The target was prefoldin subunit beta, from Archaea.

Target sequence: MSQELPQDIQQKIRNFQVLQQNLQSLNEQKYSLEAQLKEITTAKEFLEKAPGEAKIFKSIGGLMVESAKDKAMVDLKENEEIISTRVKKLDLTIEKTKAKFEEMKNDINSSLKNRMG

Starting nanobody (VHH), numbered sequentially along its chain: QVQLVESGGGLVQPGGSLRLSCAASRSLSYYNIVGWYRQAPGKERESVASHGGSSFTAYADSVKGRFTISRDNAKNTVYLQMNSLKPEDTAVYYCTTRLGGSDEESWGQGTQVTVSS

Backbone model:
Amino acid sequence: MSQELPQDIQQKIRNFQVLQQNLQSLNEQKYSLEAQLKEITTAKEFLEKAPGEAKIFKSIGGLMVESAKDKAMVDLKENEEIISTRVKKLDLTIEKTKAKFEEMKNDINSSLKNRMG
Amino acid sequence: QVQLVESGGGLVQPGGSLRLSCAASRSLSYYNIVGWYRQAPGKERESVASHGGSSFTAYADSVKGRFTISRDNAKNTVYLQMNSLKPEDTAVYYCTTRLGGSDEESWGQGTQVTVSS
């Protein structure tokens, strides 16, 4: 506060803070998608083990709608594929963001070390 | 293992209602398949109602339209609302849970429901 860093270092710190927030947001998105995949796996297991004569209902907008077991299974498998693909794409983005995060962290640390020492 | 404790059973006249509760010793999530089974004297246990994933519910045909399973994951509790009770509903009712992907089910000790004039 009484001693300000050069503008280029200040900009690096701001960019790093934005990148850190972005990385956190990406990880939260991945966690949410993985939770959805686990719920789909549970639903598939439930449908597979349901007695053949059981009446199956799906919740849609707060309504319980009767559903055919085979159709529900197809829908779950399709949703699983969509979400799995999104996780794979998100993983690639996270890896790129982590690499840039470490690059900027090291650059800032080097800049601060040279100035302080 | 999850410990399960059922409550809410009792004696009721035909046409009456009861609400069963099942308290779980650990957190429940939509990764848990939850359900209710019943066993009348001299008969095999039968599935009554179950809930899998966040979206799917199954009912035995004999209770469809009269019984409703629900859960409150925040309270670690599973419910069975039983309406329009018949003498044939007389049984010991058991709460169950199984984590998706696991072969092991946890069972409560049961609660007696008796429907009699």

All structures were computed, and each outcome came from comparing predicted interfaces rather than from measurement.

## Design 1: S54G/S55G

Two serines in the binder's CDR2 became glycine. S54 had hydrogen-bonded to target E39, and S55 had paired backbones with target S59. The prediction was essentially unchanged, so the starting design stayed. G55 kept the pairing, the G54 backbone bonded to target K58, and binder Y30 took up a bond to E39, which may have compensated for the missing hydroxyl.

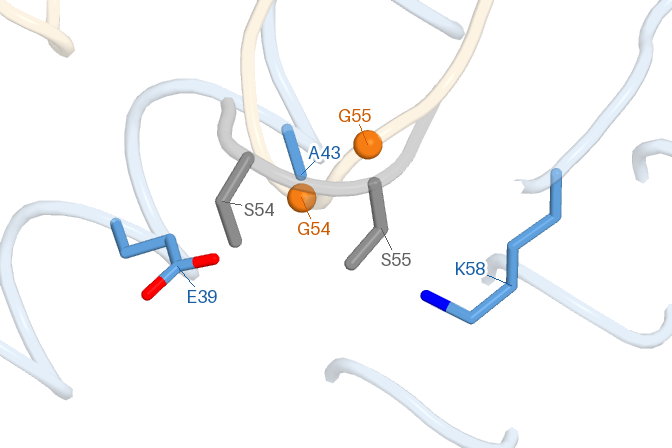
S54G/S55G near target E39, A43 and K58, with old side chains gray, new ones orange and target residues blue. In every panel, a dashed line is a polar contact in that particular model; only those that persist from model to model count as bonds in the text.

## Design 2: A58Y

Binder A58, which rested against target F46, became tyrosine. The result was a predicted loss, and alanine stayed. The binder could not be placed reliably, perhaps because a long, rigid ring did not fit beside F46.

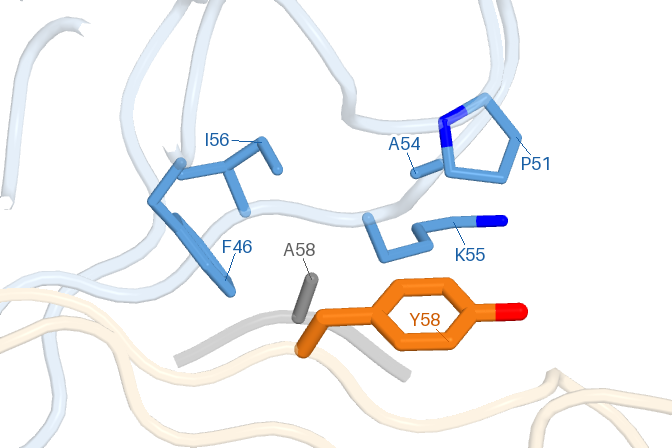
A58Y with target F46, P51, A54, K55 and I56.

## Design 3: T57K

Lysine replaced binder T57, whose backbone hydrogen-bonded to that of target F57. Neither gain nor loss was predicted, and the substitution was dropped. K57 kept the bond, which uses no side-chain atoms, and reached target M64 without apparent benefit.

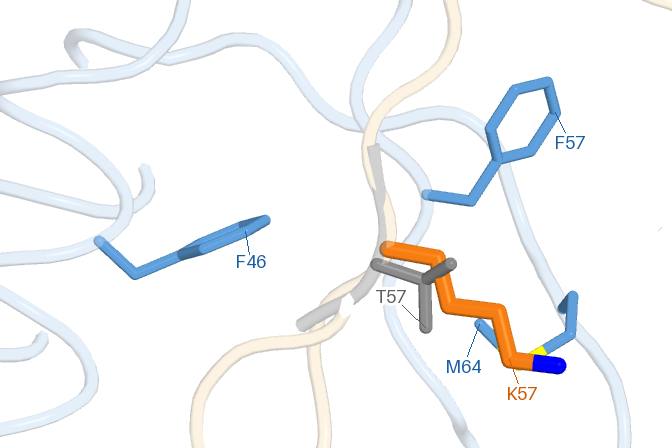
T57K with target F46, F57 and M64.

## Design 4: Y59R/S102L

Binder Y59 had paired backbones with target K55 and lain against target F57, while S102 in CDR3 only grazed target E45. Replacing both brought a predicted loss, and neither substitution was kept. No dependable pose emerged. Losing the aromatic contact with F57 was a plausible cause, although S102L could have contributed.

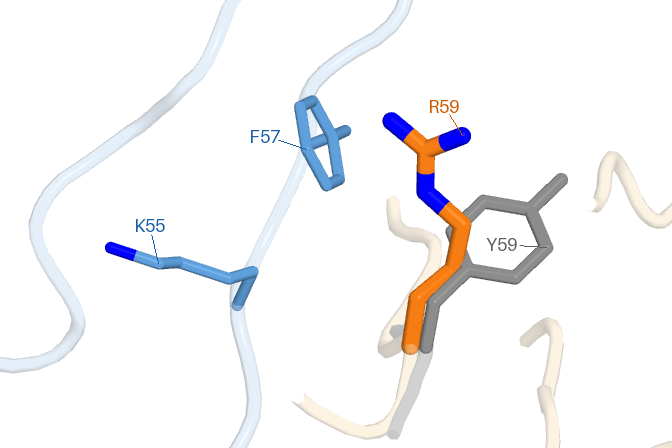
Y59R beside target K55 and F57.

## Design 5: Y31T/T57I

Threonine replaced Y31 in CDR1, which touched target K38 and E39, and isoleucine replaced binder T57, the backbone partner of target F57. The prediction stayed about level, leaving the starting design in place. T31 touched only K38, while I57 kept the pairing and met target M64. The ring at binder position 31 seemed dispensable.

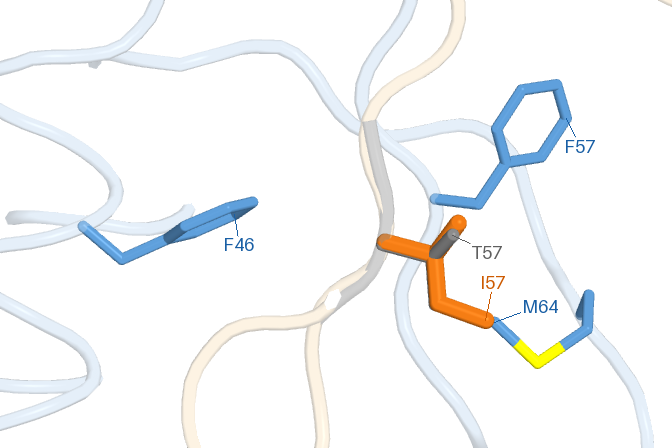
T57I with target F46, F57 and M64.

## Design 6: Y31T/F56Y

Binder Y31, beside target K38 and E39, again became threonine. Binder F56, nestled among target A43, F46, L47, I56, K58, A72 and L76, became tyrosine. A predicted gain made this the best design so far.

T31 retained K38, and Y56 retained all those neighbors except I56. Binder T57 now touched target M64, while binder S54 lost a hydrogen bond to E39. Since Y31T had appeared in a neutral pair, F56Y was the likelier contributor, but neither was tested alone and the contacts offered no clear explanation.

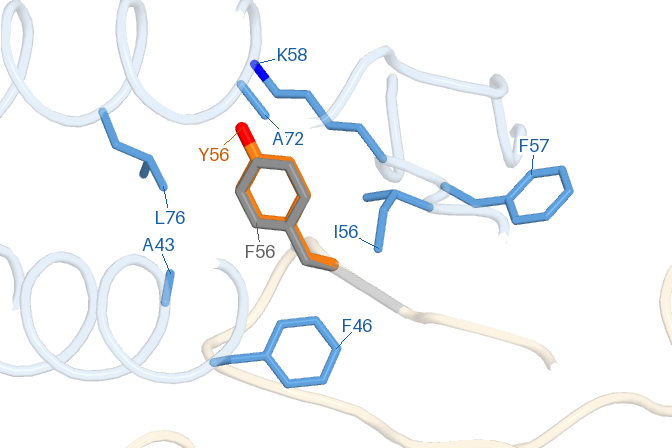
F56Y among target A43, F46, I56, K58, A72 and L76.

## Design 7: Y30H/G52L

Binder Y30 had leaned on target E39, and binder G52 had lightly brushed target A43 and F46. Substituting histidine and leucine produced a large predicted loss, and both were discarded. There was no trustworthy pose to inspect. Leucine may have crowded the target helix where glycine allowed a close approach, though Y30H could have shared the blame.

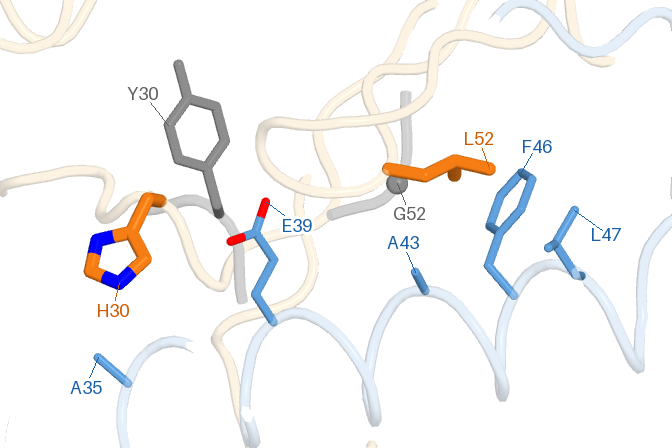
Y30H/G52L with target A35, E39, A43, F46 and L47.

## Design 8: T31Y/Y56I/L99R

These substitutions altered binder T31, next to target K38; Y56, surrounded by target A43, F46, L47, K58, A72 and L76; and L99, which had no consistent partner. The predicted loss was large, so design 6 stood. No convincing complex formed in the model. Isoleucine probably could not fill the aromatic ring's space, but its effect was not separated from the others.

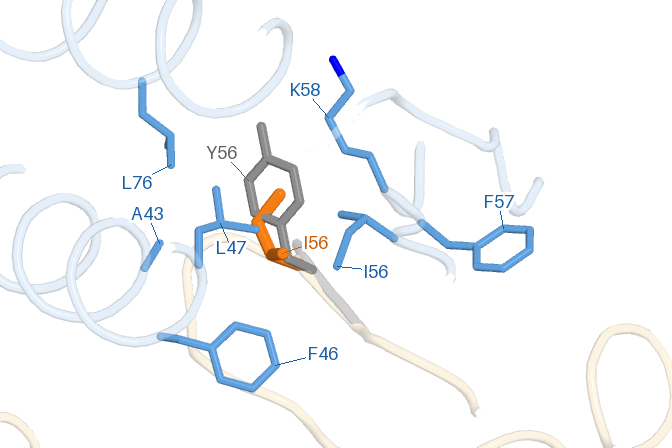
Y56I among target A43, F46, L47, K58 and L76.

## Design 9: G52W

Binder G52, in faint contact with target A43 and F46, was changed alone to tryptophan. A large predicted loss ruled it out. The binder had no reliable placement, suggesting that glycine's sparse contacts did not mean there was room for a bulky ring.

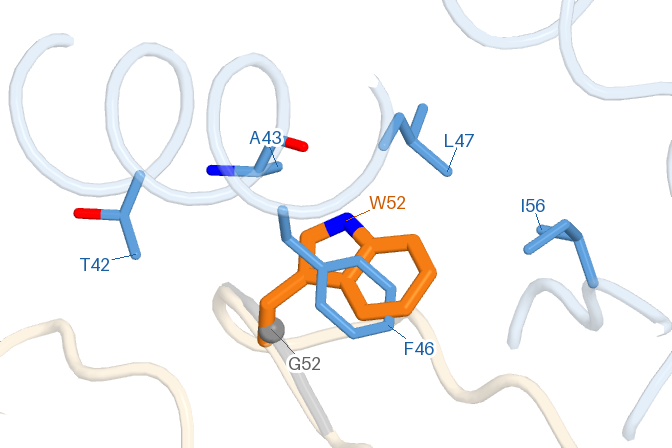
G52W laid onto the earlier design's pose, near target T42, A43, F46, L47 and I56.

## Design 10: G53L

Leucine replaced the neighboring binder G53, which skimmed target E39, T42 and A43. This gave a large predicted loss, and glycine was retained. The pose was again uncertain. Leucine may have collided with the helix, or the loop may have needed backbone angles that glycine adopts most easily.

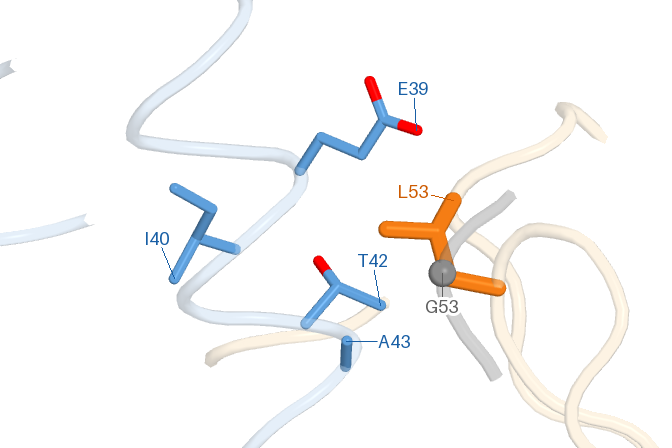
G53L with target E39, I40, T42 and A43.

## Design 11: H51Y/G100A

Both binder residues had made only glancing contacts, H51 with target F46, and G100 in CDR3 with target T42 and E45. Together the substitutions yielded a predicted gain and were carried forward. Y51 still only brushed F46, whereas A100 settled against T42. Its methyl group may have filled a small gap or steadied the loop, although the gain belonged to the pair.

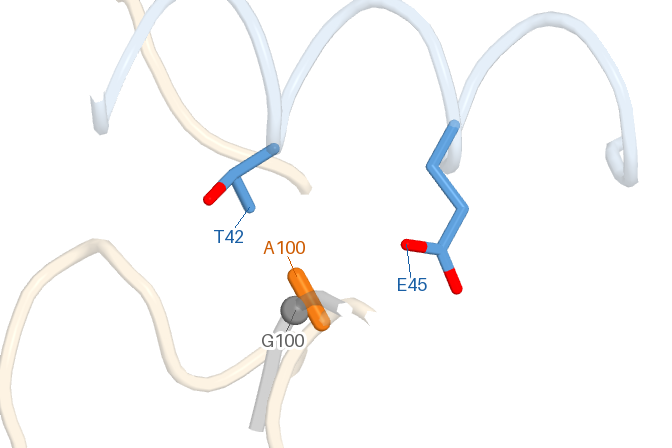
G100A beside target T42 and E45.

## Design 12: T57Y

Tyrosine replaced binder T57, which paired backbones with target F57 and touched target M64. The outcome was a predicted gain, giving a new best design so far.

Y57 kept both contacts, while binder K64 lost its contact with target K55 and its salt bridge to target E66. Lysine and isoleucine had also reached M64 in earlier backgrounds without a gain, so a broad ring may have covered this surface better.

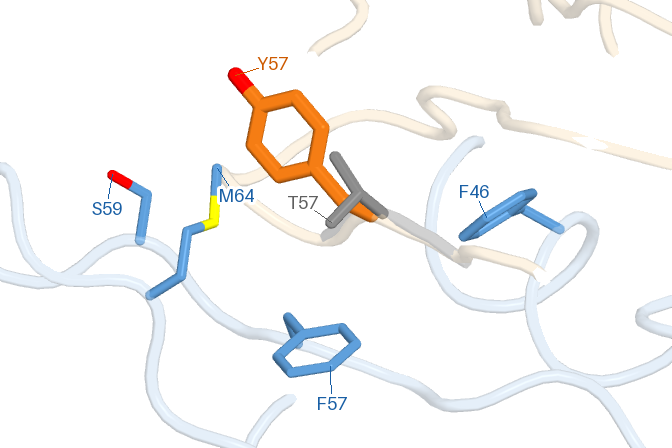
T57Y with target F46, F57, S59 and M64.

## Design 13: Y51H/S55G

Binder Y51, which grazed target E39 and F46, reverted to histidine. Binder S55, which touched and paired backbones with target S59, became glycine. Little changed in the prediction, and design 12 was retained.

H51 brushed F46, G55 kept only the backbone bond, and binder K64 regained target K55 and E66. The tolerated reversion hinted that G100A had mattered more in design 11.

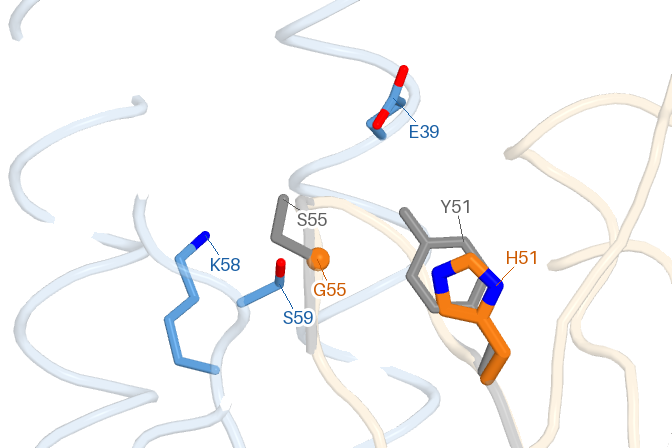
Y51H/S55G with target E39, K58 and S59.

## Design 14: I33L/S55N

Leucine replaced I33 in CDR1, which spanned target T42 and F46, and asparagine replaced binder S55 opposite target S59. A predicted loss followed, and the pair was set aside. N55 preserved the backbone bond and contact with S59, but L33 reached only T42. Moving the side-chain branch may have cost useful hydrophobic contact with F46, though I33L was not tested alone.

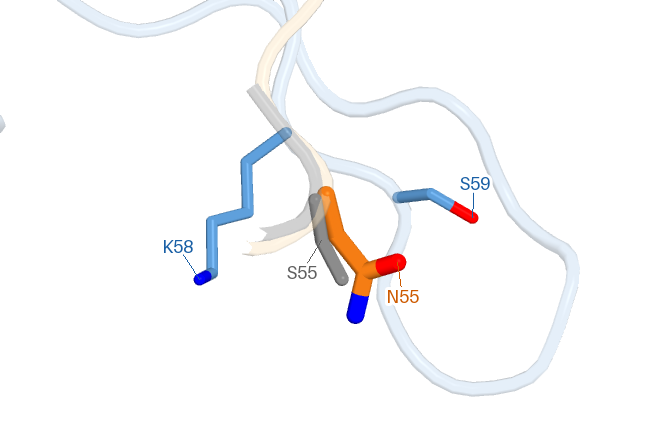
S55N beside target K58 and S59.

## Design 15: T31Y/Y57T

Two binder residues reverted: T31, against target K38, and Y57, which bonded to target F57 and covered target M64. The reversions led to a predicted loss and were rejected.

Y31 still touched K38, and T57 kept the backbone bond but lost M64. Binder K64 recovered target K55 and E66 without rescuing the design. Read with design 12, this supported a ring at binder position 57.

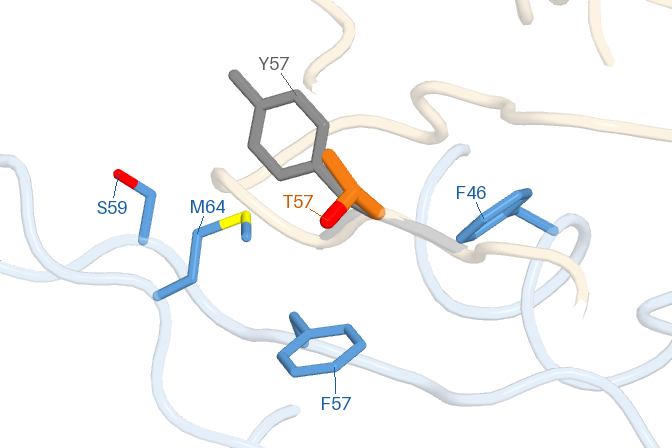
Y57T with target F46, F57, S59 and M64.

## Design 16: I33R/S50I/G52K

Binder I33 had contacted target T42 and F46, binder S50 had also met F46, and binder G52 by now shared a backbone hydrogen bond with target A43. Replacing all three caused a large predicted loss, leaving design 12 ahead. No credible pose was found. Long, charged side chains probably suited this tight, largely nonpolar patch poorly, consistent with the other losses involving G52.

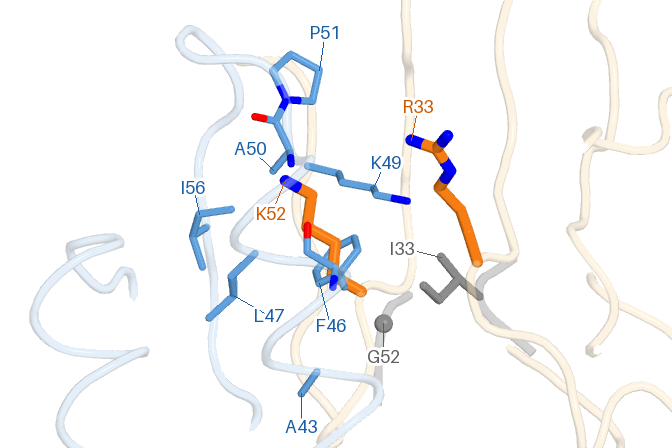
I33R/G52K laid onto the earlier design's pose, near target A43, F46, L47, K49 and I56.

## Design 17: S50G/S54W/A58I

Binder S50 and A58 had both touched target F46, while binder S54 made hydrogen bonds with target E39, I40 and K58. The three substitutions delivered a predicted gain and were kept.

W54 held a backbone bond to E39 and spread across target Q36, E39, I40, L76, N79 and I83. G50 hardly met F46, while I58 contacted target F46, A50 and A54. Binder Y56 exchanged F46 for target L47 and hydrogen-bonded to target D75, and binder K64 regained its salt bridge to target E66.

Tryptophan likely buried more surface between the helices, and glycine may have made room for isoleucine where tyrosine had fared poorly. The individual contributions remained unresolved.

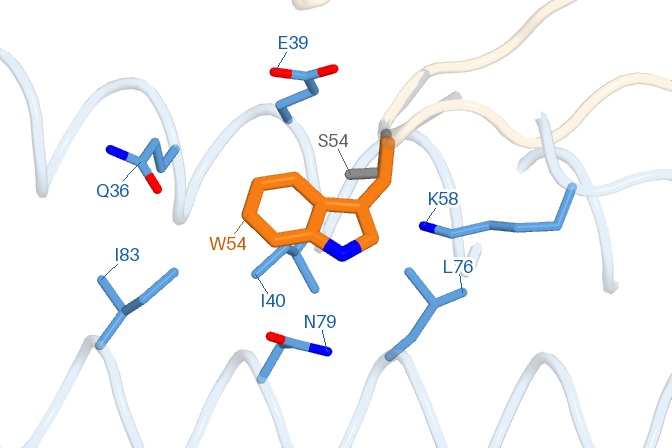
S54W among target Q36, E39, I40, L76, N79 and I83.

## What the predictions favored

Design 17 was the best overall, with a large predicted gain over the start. It carried Y31T/S50G/H51Y/S54W/F56Y/T57Y/A58I/G100A.

Final sequence: QVQLVESGGGLVQPGGSLRLSCAASRSLSYTNIVGWYRQAPGKERESVAGYGGWSYYIYADSVKGRFTISRDNAKNTVYLQMNSLKPEDTAVYYCTTRLAGSDEESWGQGTQVTVSS

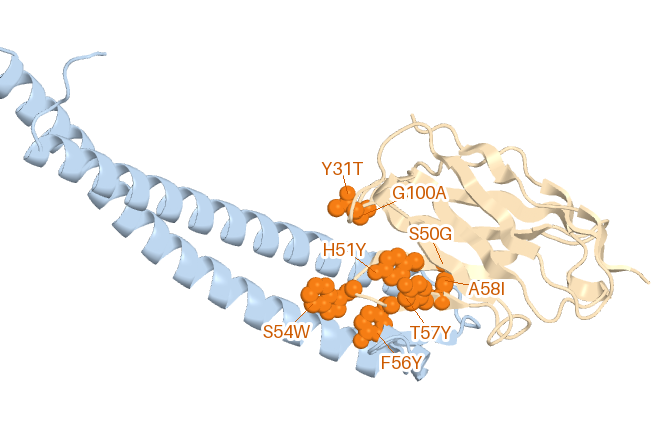
The final complex, with the target pale blue, the binder pale orange and side chains that differ from the start as orange spheres.

The predictions favored an interface carried by CDR2, with the backbones of binder positions 55, 57 and 59 paired to target S59, F57 and K55. Around this strand they favored aromatic binder side chains: W54 between the helices, Y56 against target L47, A72 and L76 with a bond to D75, Y57 over target M64, and Y59 on target F57.

Aliphatic binder residues completed the modelled fit, with I33 and I58 at target F46 and a small A100 at target T42. Binder R98 and K64 supplied salt bridges to target E45 and E66, although the latter appeared dispensable.

The clearest thing to avoid was bulk at binder positions 52 and 53, where the predictions favored glycine. They also disfavored tyrosine at 58 and, on evidence from combined substitutions only, replacing I33 or removing the rings at 56 and 59.